# Nanobody mutations against a Streptomyces HEAT repeat domain-containing protein

Target sequence: MTPFSNPEMAWMGSVRLLAQDGQARRQGALETMSRLCEQDPTLAEATAHVVWTAMSPWEDEASCAPALQEASRRLLDRLGALLVDKPAP

Starting nanobody (both chains are numbered sequentially): DVQLVESGGGSVQAGGSLRLSCAASGRTSGILFMAWFRQAPGKEREFVVAISWSSGYTSYADSVKGRFTISVDNAKDTVYLQMNSLKPEDTAVYYCAALVYDGLSKRTYEYWGLGTQVTVSS

Modelled complex:
Amino acid sequence: MTPFSNPEMAWMGSVRLLAQDGQARRQGALETMSRLCEQDPTLAEATAHVVWTAMSPWEDEASCAPALQEASRRLLDRLGALLVDKPAP
Amino acid sequence: DVQLVESGGGSVQAGGSLRLSCAASGRTSGILFMAWFRQAPGKEREFVVAISWSSGYTSYADSVKGRFTISVDNAKDTVYLQMNSLKPEDTAVYYCAALVYDGLSKRTYEYWGLGTQVTVSS
């Protein structure tokens, strides 16, 4: 457990939790990432990328609670709105 | 609303290469990411690679890093997966997927292709 409140460290820690840990930790990771994206919208692309790729395998698994699936979908909806307004590279 | 069609699958000996394509059609203006997943018989579907449609940001599963390369052609709404140094454990059905934002519903939607078989024999 890190004592830092560094947003980048919190974001990276949430990515790790989202990919490998139990449902409560995954829920906390999504909530943390949501807050971080509200504070810094430039995180939206990387966040949407990791949330989608980490959560997609769970759509067919009994171990992914419906509340967790809905939380990830809601976050992706908000991030998608932010991303569609960005200019193409 | 978005259709994904994979091509380029086939049989190859270990050490060989294949190039998969995934063409998106329909309401493609909202594509955020495209990705490849794969599923071997009796195993769960697993993530292979994803790419951001606009920026080119990519991430790869550890098992394919250094061997697989994704690229995108935005003008053709197509992504490519170059698979080099193929191994028997790469044998699977490869599925193209897209995450798309719809401004009317303000929702994201996930679309999947039907898959293309890749078989790597020793």
């Amino acid at each position: 457990m890190t004592p830092f409140s560094n947003p980048e460290m919190a974001w990276m820690g949430s990515v790790r939790l989202l990919a490998q840990d139990g449902q409560a930790r995954r829920q906390g990771a999504l909530e943390t990432m949501s807050r971080l994206c509200e504070q810094d919208p430039t995180l939206a692309e990387a966040t949407a990328h990791v949330v989608w790729t980490a959560m997609s395998p769970w759509e067919d698994e009994a171990s992914c609670a419906p509340a967790l699936q809905e939380a990830s979908r809601r976050l992706l909806d908000r991030l998608g709105a932010l991303l569609v307004d960005k200019p193409a590279p | 609303d978005v259709q994904l069609v994979e091509s380029g699958g086939g049989s190859v000996q270990a050490g060989g290469s294949l190039r998969l394509s995934c063409a998106a059609s329909g309401r493609t203006s909202g594509i955020l990411f495209m990705a490849w997943f794969r599923q071997a018989p009796g195993k769960e579907r697993e993530f292979v690679v994803a790419i951001s449609w606009s920026s080119g940001y990519t991430s790869y599963a550890d098992s394919v890093k250094g061997r697989f390369t994704i690229s995108v052609d935005n003008a053709k709404d197509t992504v490519y997966l170059q698979m080099n140094s193929l191994k028997p454990e790469d044998t699977a059905v490869y599925y193209c997927a897209a995450l798309v934002y719809d401004g009317l519903s303000k929702r994201t939607y996930e679309y999947w292709g039907l898959g293309t078989q890749v078989t790597v024999s020793s």

All structures and binding effects here are computed predictions, untested by experiment.

## K106A+E110D

Problem: In the binder's CDR3 loop, Lys106 grazes target Asp77, while Glu110 rests against target Trp52 near the like-charged Glu59. Will the target be bound less tightly after K106A+E110D?

Solution: No, more tightly, the model predicts, and this variant becomes the reference. Asp110 remains near target Glu59 but hydrogen-bonds to Trp52 and forms a salt bridge with Arg73. The shorter acid probably places its charge better, though neither mutation is tested alone.

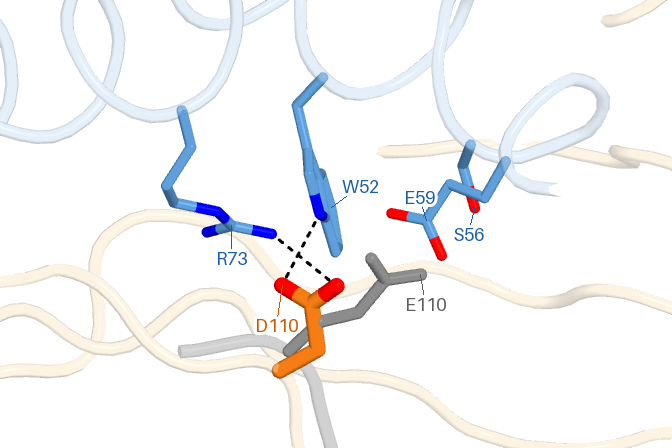
E110D, with the old side chain gray, the new one orange, and target Trp52, Glu59 and Arg73 blue. In every panel, a dashed line is a polar contact in that particular model; some don't hold up in repeat predictions, and the text doesn't count them.

## F33E+A98L

Problem: Phe33 in CDR1 lies against target Ala48, His49 and Trp52, and Ala98 in CDR3 skims that tryptophan. What's the binding verdict on F33E+A98L?

Solution: Unfavorable: much weaker predicted binding. No reliable pose emerges. Burying a charge in place of an aromatic ring is plausibly costly.

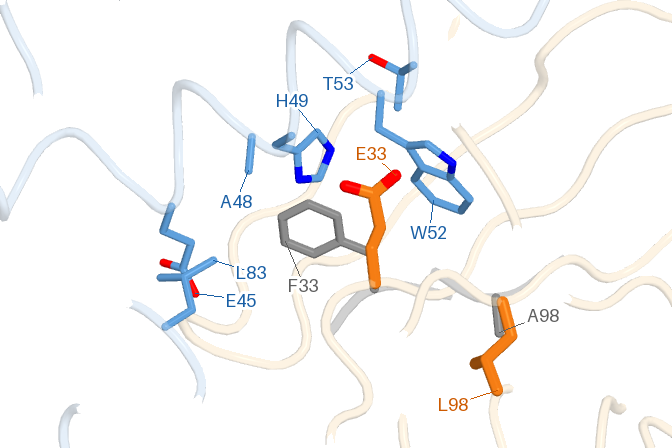
F33E+A98L overlaid on the reference pose, with target Ala48, His49 and Trp52.

## Y57L+S59N

Problem: In CDR2, Tyr57 contacts target Ala46 and His49, and binder Ser59 hydrogen-bonds to that histidine. Would Y57L+S59N make a stronger or weaker candidate?

Solution: Neither; predicted binding seems about equivalent, so the reference stays. Leu57 only brushes target His49, which Asn59 touches without a hydrogen bond. The lost interactions appear dispensable.

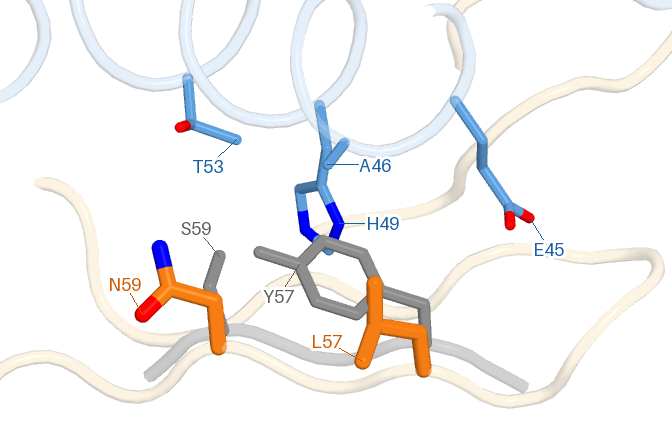
Y57L+S59N beside target Ala46 and His49.

## A97S+R107E

Problem: In CDR3, Ala97 sits against target Trp52, and Arg107 forms a salt bridge with target Asp77. In which direction does A97S+R107E push binding?

Solution: Sharply downward, by prediction. Both positions still touch their partners, but the salt bridge is gone. Repulsion between binder Glu107 and target Asp77 is a likely cause, and polar Ser97 may add to it.

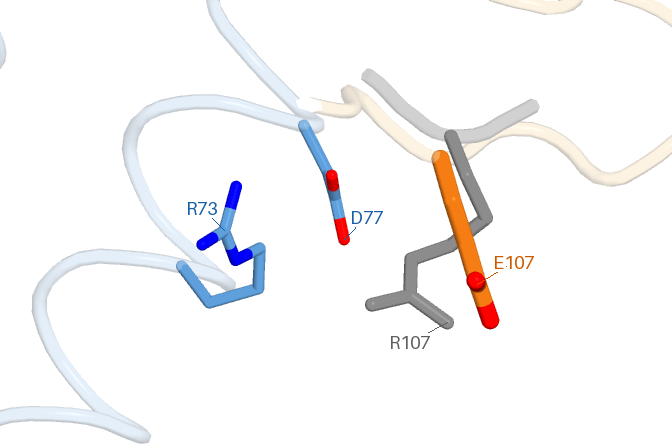
R107E beside target Arg73 and Asp77.

## T108S+D110R

Problem: In CDR3, Thr108 hydrogen-bonds to target Arg73 and Asp77, while Asp110 engages target Trp52 and Arg73. Does T108S+D110R bind less well than the reference?

Solution: Yes, far less well in the model. Ser108 bonds to target Leu76's backbone and to Asp77, and Arg110 to target Ser56, but both lose target Arg73. Binder Arg107 now lies near that arginine, suggesting too much positive charge here.

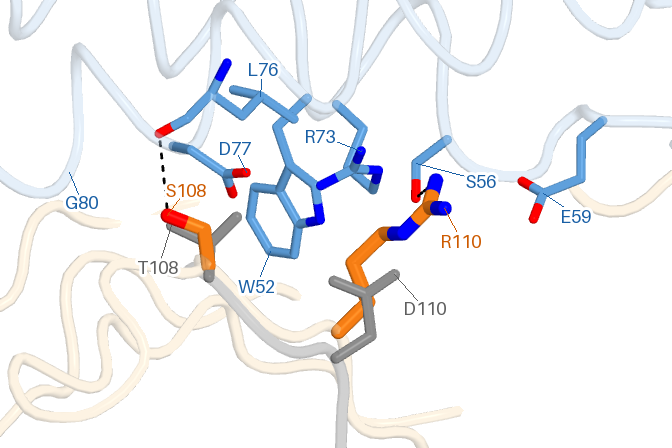
T108S+D110R with target Ser56, Arg73, Leu76 and Asp77.

## A97L+Y101F

Problem: Binder Ala97 meets target Trp52, and Tyr101 in CDR3 covers target Gly80, Ala81 and Val84. Will A97L+Y101F loosen binding?

Solution: Yes, greatly, according to the prediction. The binder cannot be placed with confidence. Leucine may crowd the tryptophan, or the tyrosine's hydroxyl may matter.

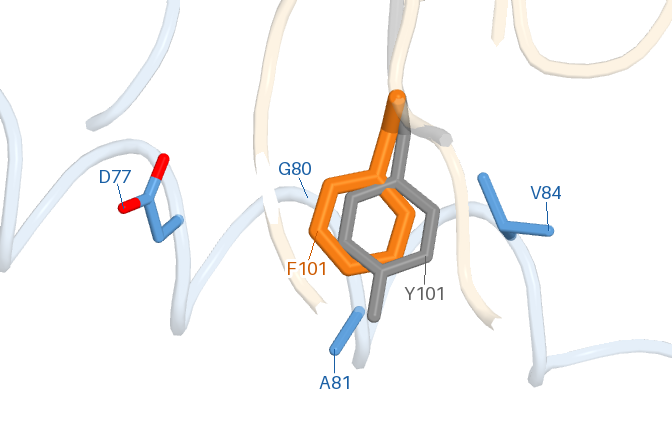
Y101F overlaid on the reference pose, with target Gly80, Ala81 and Val84.

## Y101N+T108W

Problem: Binder Tyr101 lies across target Gly80, Ala81 and Val84, while Thr108 bonds to target Arg73 and Asp77. What's the verdict on Y101N+T108W?

Solution: Unfavorable: far weaker computed binding. The pose is uncertain, but asparagine offers less packing surface, and tryptophan probably cannot fit threonine's polar niche.

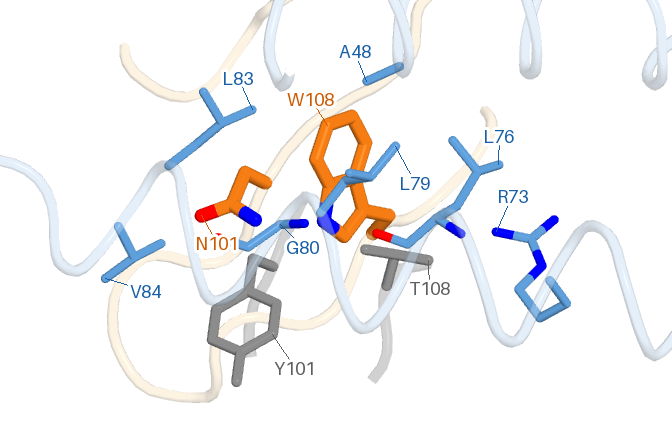
Y101N+T108W with target Arg73, Leu76, Gly80 and Val84.

## L32H+A97S

Problem: Leu32 in CDR1 lightly touches target Gly80, Leu83 and Val84, and binder Ala97 abuts target Trp52. Would L32H+A97S be a stronger or weaker binder?

Solution: Weaker, the model suggests. His32 hydrogen-bonds to target Gly80's backbone and contacts Leu83, while Ser97 keeps target Trp52. These contacts don't explain the loss, though partly burying polar groups may carry a cost.

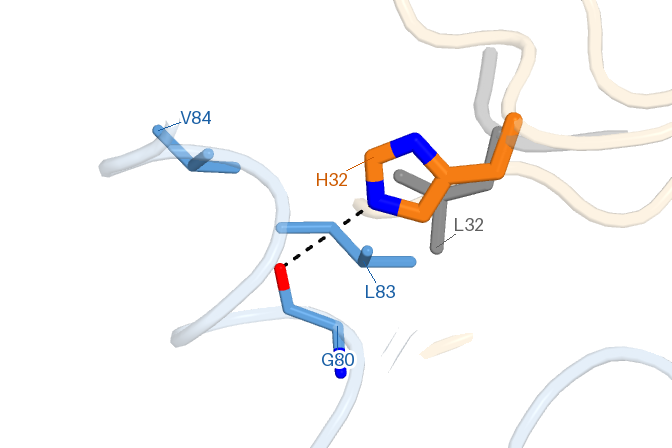
L32H beside target Gly80, Leu83 and Val84.

## A35M+Y57I

Problem: Ala35 in CDR1 touches target Trp52, and binder Tyr57 leans on target Ala46 and His49. Which way does A35M+Y57I move binding?

Solution: Downward, as modelled. Met35 reaches target Thr53 as well as Trp52, while Ile57 merely grazes target Glu45. Methionine may be too bulky here despite its extra contact.

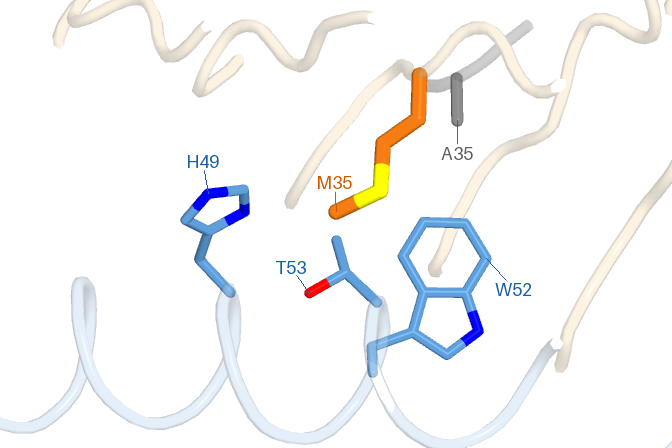
A35M beside target Trp52 and Thr53.

## Y57S+A106G

Problem: Binder Tyr57 rests on target Ala46 and His49, while Ala106 skims target Asp77. Does Y57S+A106G bind less well than the reference?

Solution: No, it is predicted to bind better and becomes the new reference. Ser57 only brushes target Glu45, and Gly106 target Asp77, but binder framework Phe47 gains contact with target His49. The smaller side chain or glycine's flexibility may let the binder settle better.

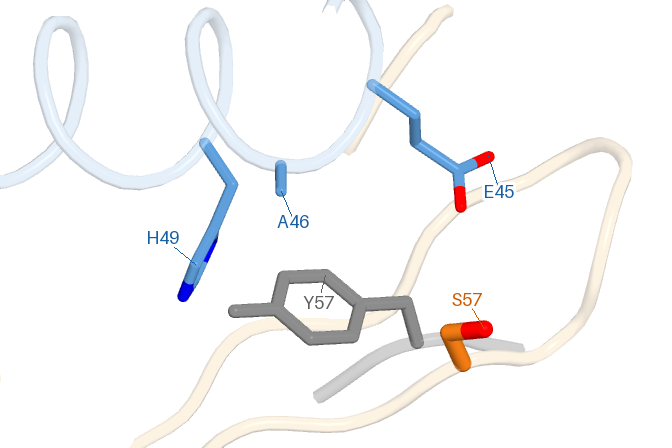
Y57S beside target Glu45, Ala46 and His49.

## L99V+Y101F

Problem: In CDR3, Leu99 spans target Trp52 and Leu76, and Tyr101 covers target Gly80, Ala81 and Val84. Will the target be held less tightly after L99V+Y101F?

Solution: Yes, much less tightly, by computation. No dependable pose results. Valine may fall short of leucine's partners, although the earlier Y101F variant also fares poorly.

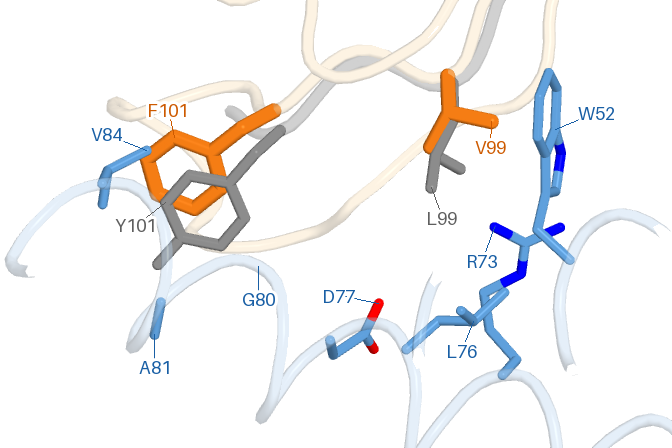
L99V+Y101F overlaid on the reference pose, with target Trp52, Leu76 and Val84.

## F33Y+T108H

Problem: Binder Phe33 nestles among target Glu45, Ala48, His49 and Trp52, while Thr108 contacts target Arg73, Leu76 and Asp77. What's the binding verdict on F33Y+T108H?

Solution: Unfavorable: binding is expected to weaken greatly. The binder's placement is unclear, and both larger residues may overfill snug sites.

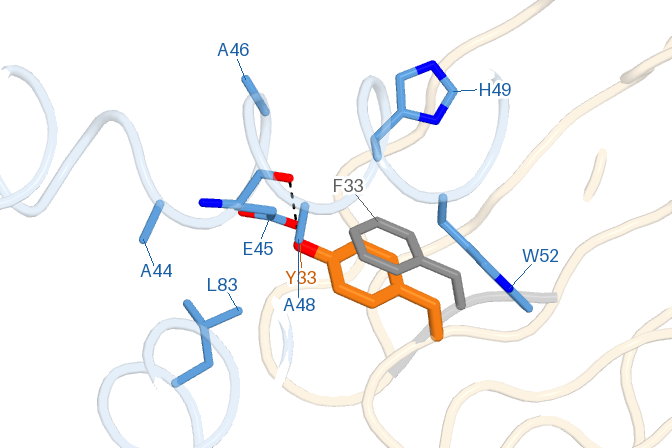
F33Y among target Glu45, Ala48, His49 and Trp52.

## S52Q+A98G

Problem: Ser52 in CDR2 hydrogen-bonds to target Glu45, and binder Ala98 grazes target Trp52. Is S52Q+A98G a stronger or weaker candidate?

Solution: Weaker, it seems from the prediction. Gln52 touches target Glu45 without the hydrogen bond, Gly98 keeps its faint contact, and binder Phe47 loses target His49. Glutamine is perhaps too long to reproduce serine's bond.

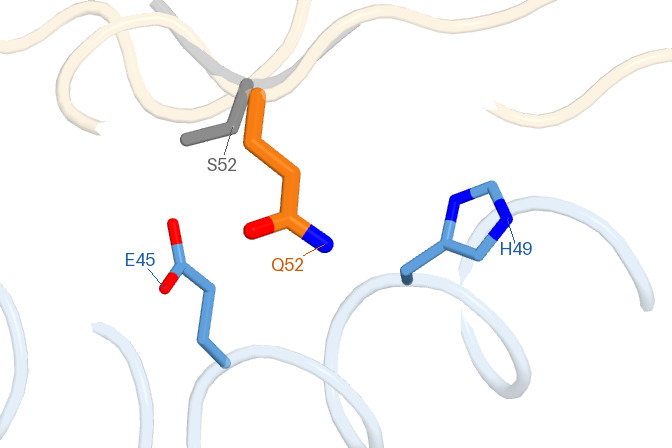
S52Q beside target Glu45 and His49.

## M34V+T108D

Problem: Met34 in CDR1 has no consistent target contact, whereas binder Thr108 bonds to target Arg73 and Asp77. Where does M34V+T108D push binding?

Solution: Steeply downward in the model. No convincing pose is found. Asp108 may repel target Asp77, and Val34 could disturb the nanobody's core.

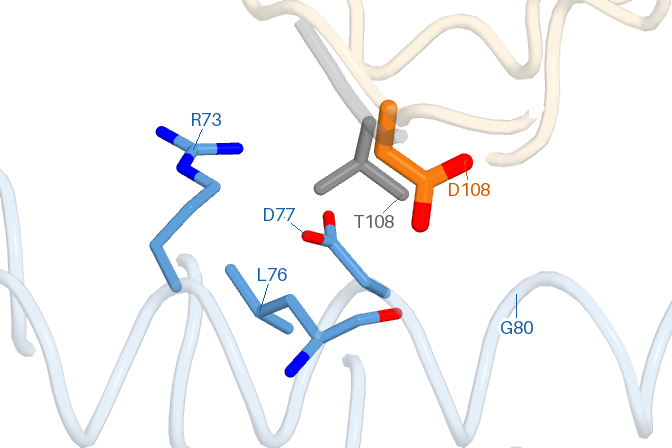
T108D overlaid on the reference pose, with target Arg73 and Asp77.

## L99Y+G106P

Problem: Binder Leu99 contacts target Trp52 and Leu76, and Gly106 brushes target Asp77. Does L99Y+G106P bind less well than the reference?

Solution: Yes, predicted binding is far poorer. The complex is poorly defined. Tyrosine may be oversized, and proline may restrict the loop's shape.

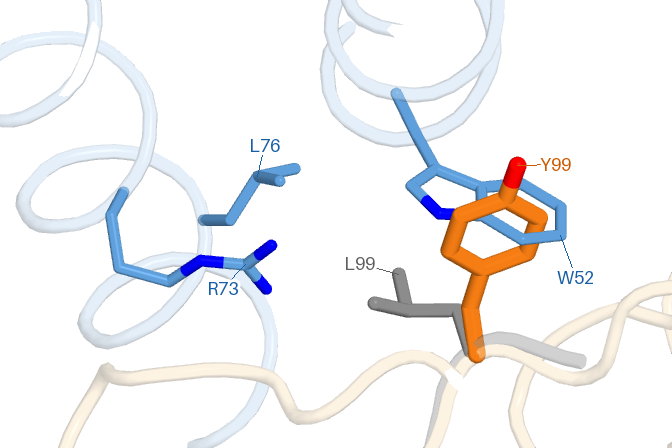
L99Y overlaid on the reference pose, with target Trp52 and Leu76.

## S52K+Y101I

Problem: Binder Ser52 bonds to target Glu45, and Tyr101 lies over target Gly80, Ala81 and Val84. Will binding be looser after S52K+Y101I?

Solution: Yes, much looser, as computed. There is no trustworthy pose. Lysine may be too long despite its complementary charge, and branched isoleucine may poorly replace a flat ring.

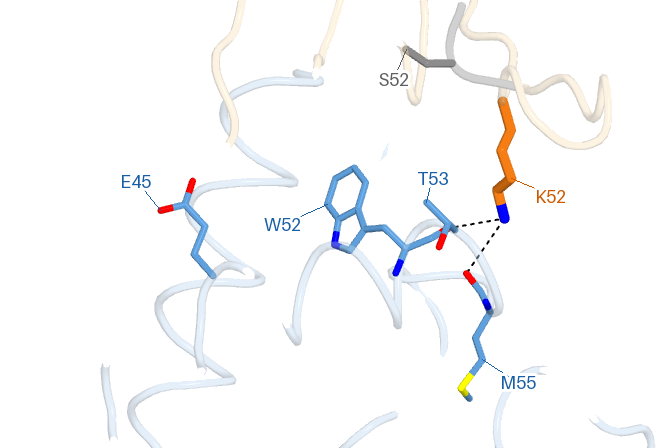
S52K with target Glu45 and Trp52.

## L32W+L99F

Problem: Binder Leu32 meets target Leu83, and Leu99 meets target Trp52 and Leu76. What's the verdict on L32W+L99F?

Solution: Unfavorable: much weaker modelled binding. The new contacts cannot be assigned reliably, but aromatic rings may not fit where these leucines do.

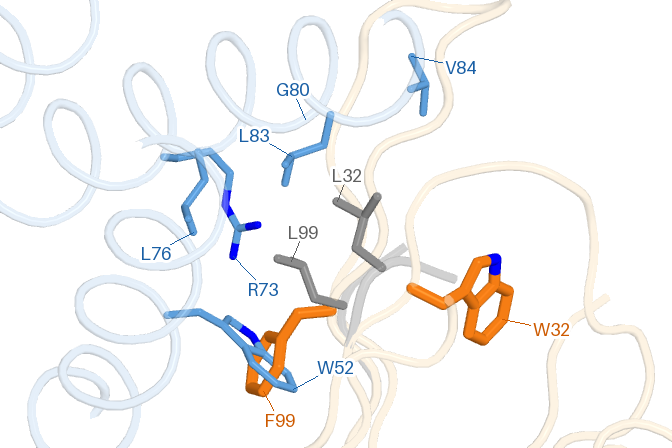
L32W+L99F overlaid on the reference pose, with target Trp52, Leu76 and Leu83.

## F33L+L99F

Problem: Binder Phe33 and Leu99 both press against target Trp52. Would swapping them, F33L+L99F, give a stronger or weaker candidate?

Solution: Far weaker, the prediction indicates. The pose is unresolved. Overall composition is unchanged, which suggests that shape at each site matters beyond hydrophobicity.

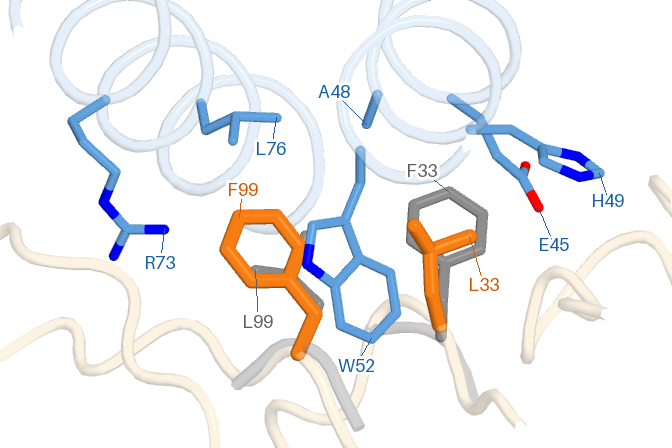
F33L+L99F with target His49, Trp52 and Leu76.

## What this target wants from a binder

The best design carries Y57S+K106G+E110D: DVQLVESGGGSVQAGGSLRLSCAASGRTSGILFMAWFRQAPGKEREFVVAISWSSGSTSYADSVKGRFTISVDNAKDTVYLQMNSLKPEDTAVYYCAALVYDGLSGRTYDYWGLGTQVTVSS

It is predicted to bind far better than the starting nanobody, with moderate confidence in its interface.

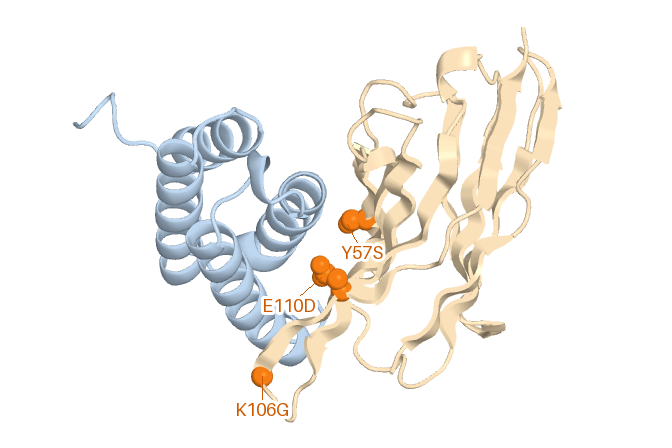
The whole complex, target pale blue and binder pale orange, with Y57S+K106G+E110D as orange spheres.

The predictions favor close hydrophobic packing around target Trp52, with aromatic Phe33, small Ala35 and Ala97, and aliphatic Leu99 on the binder. Binder Tyr101 and Leu32 extend that packing over the target helix from Gly80 to Val84.

They also favor well-matched polar partners: binder Asp110 for target Arg73, Arg107 for target Asp77, and Thr108 for both. Binder Ser52 and Ser55 offer short hydroxyl side chains to target Glu45, and framework Arg45 pairs with target Glu59. Small residues suit binder positions 57 and 106.

Because the mutations come in pairs, these preferences are inferences. The modelled results argue against added bulk around target Trp52, acids facing target Asp77, extra positive charge near target Arg73, and replacing binder Tyr101 or Thr108.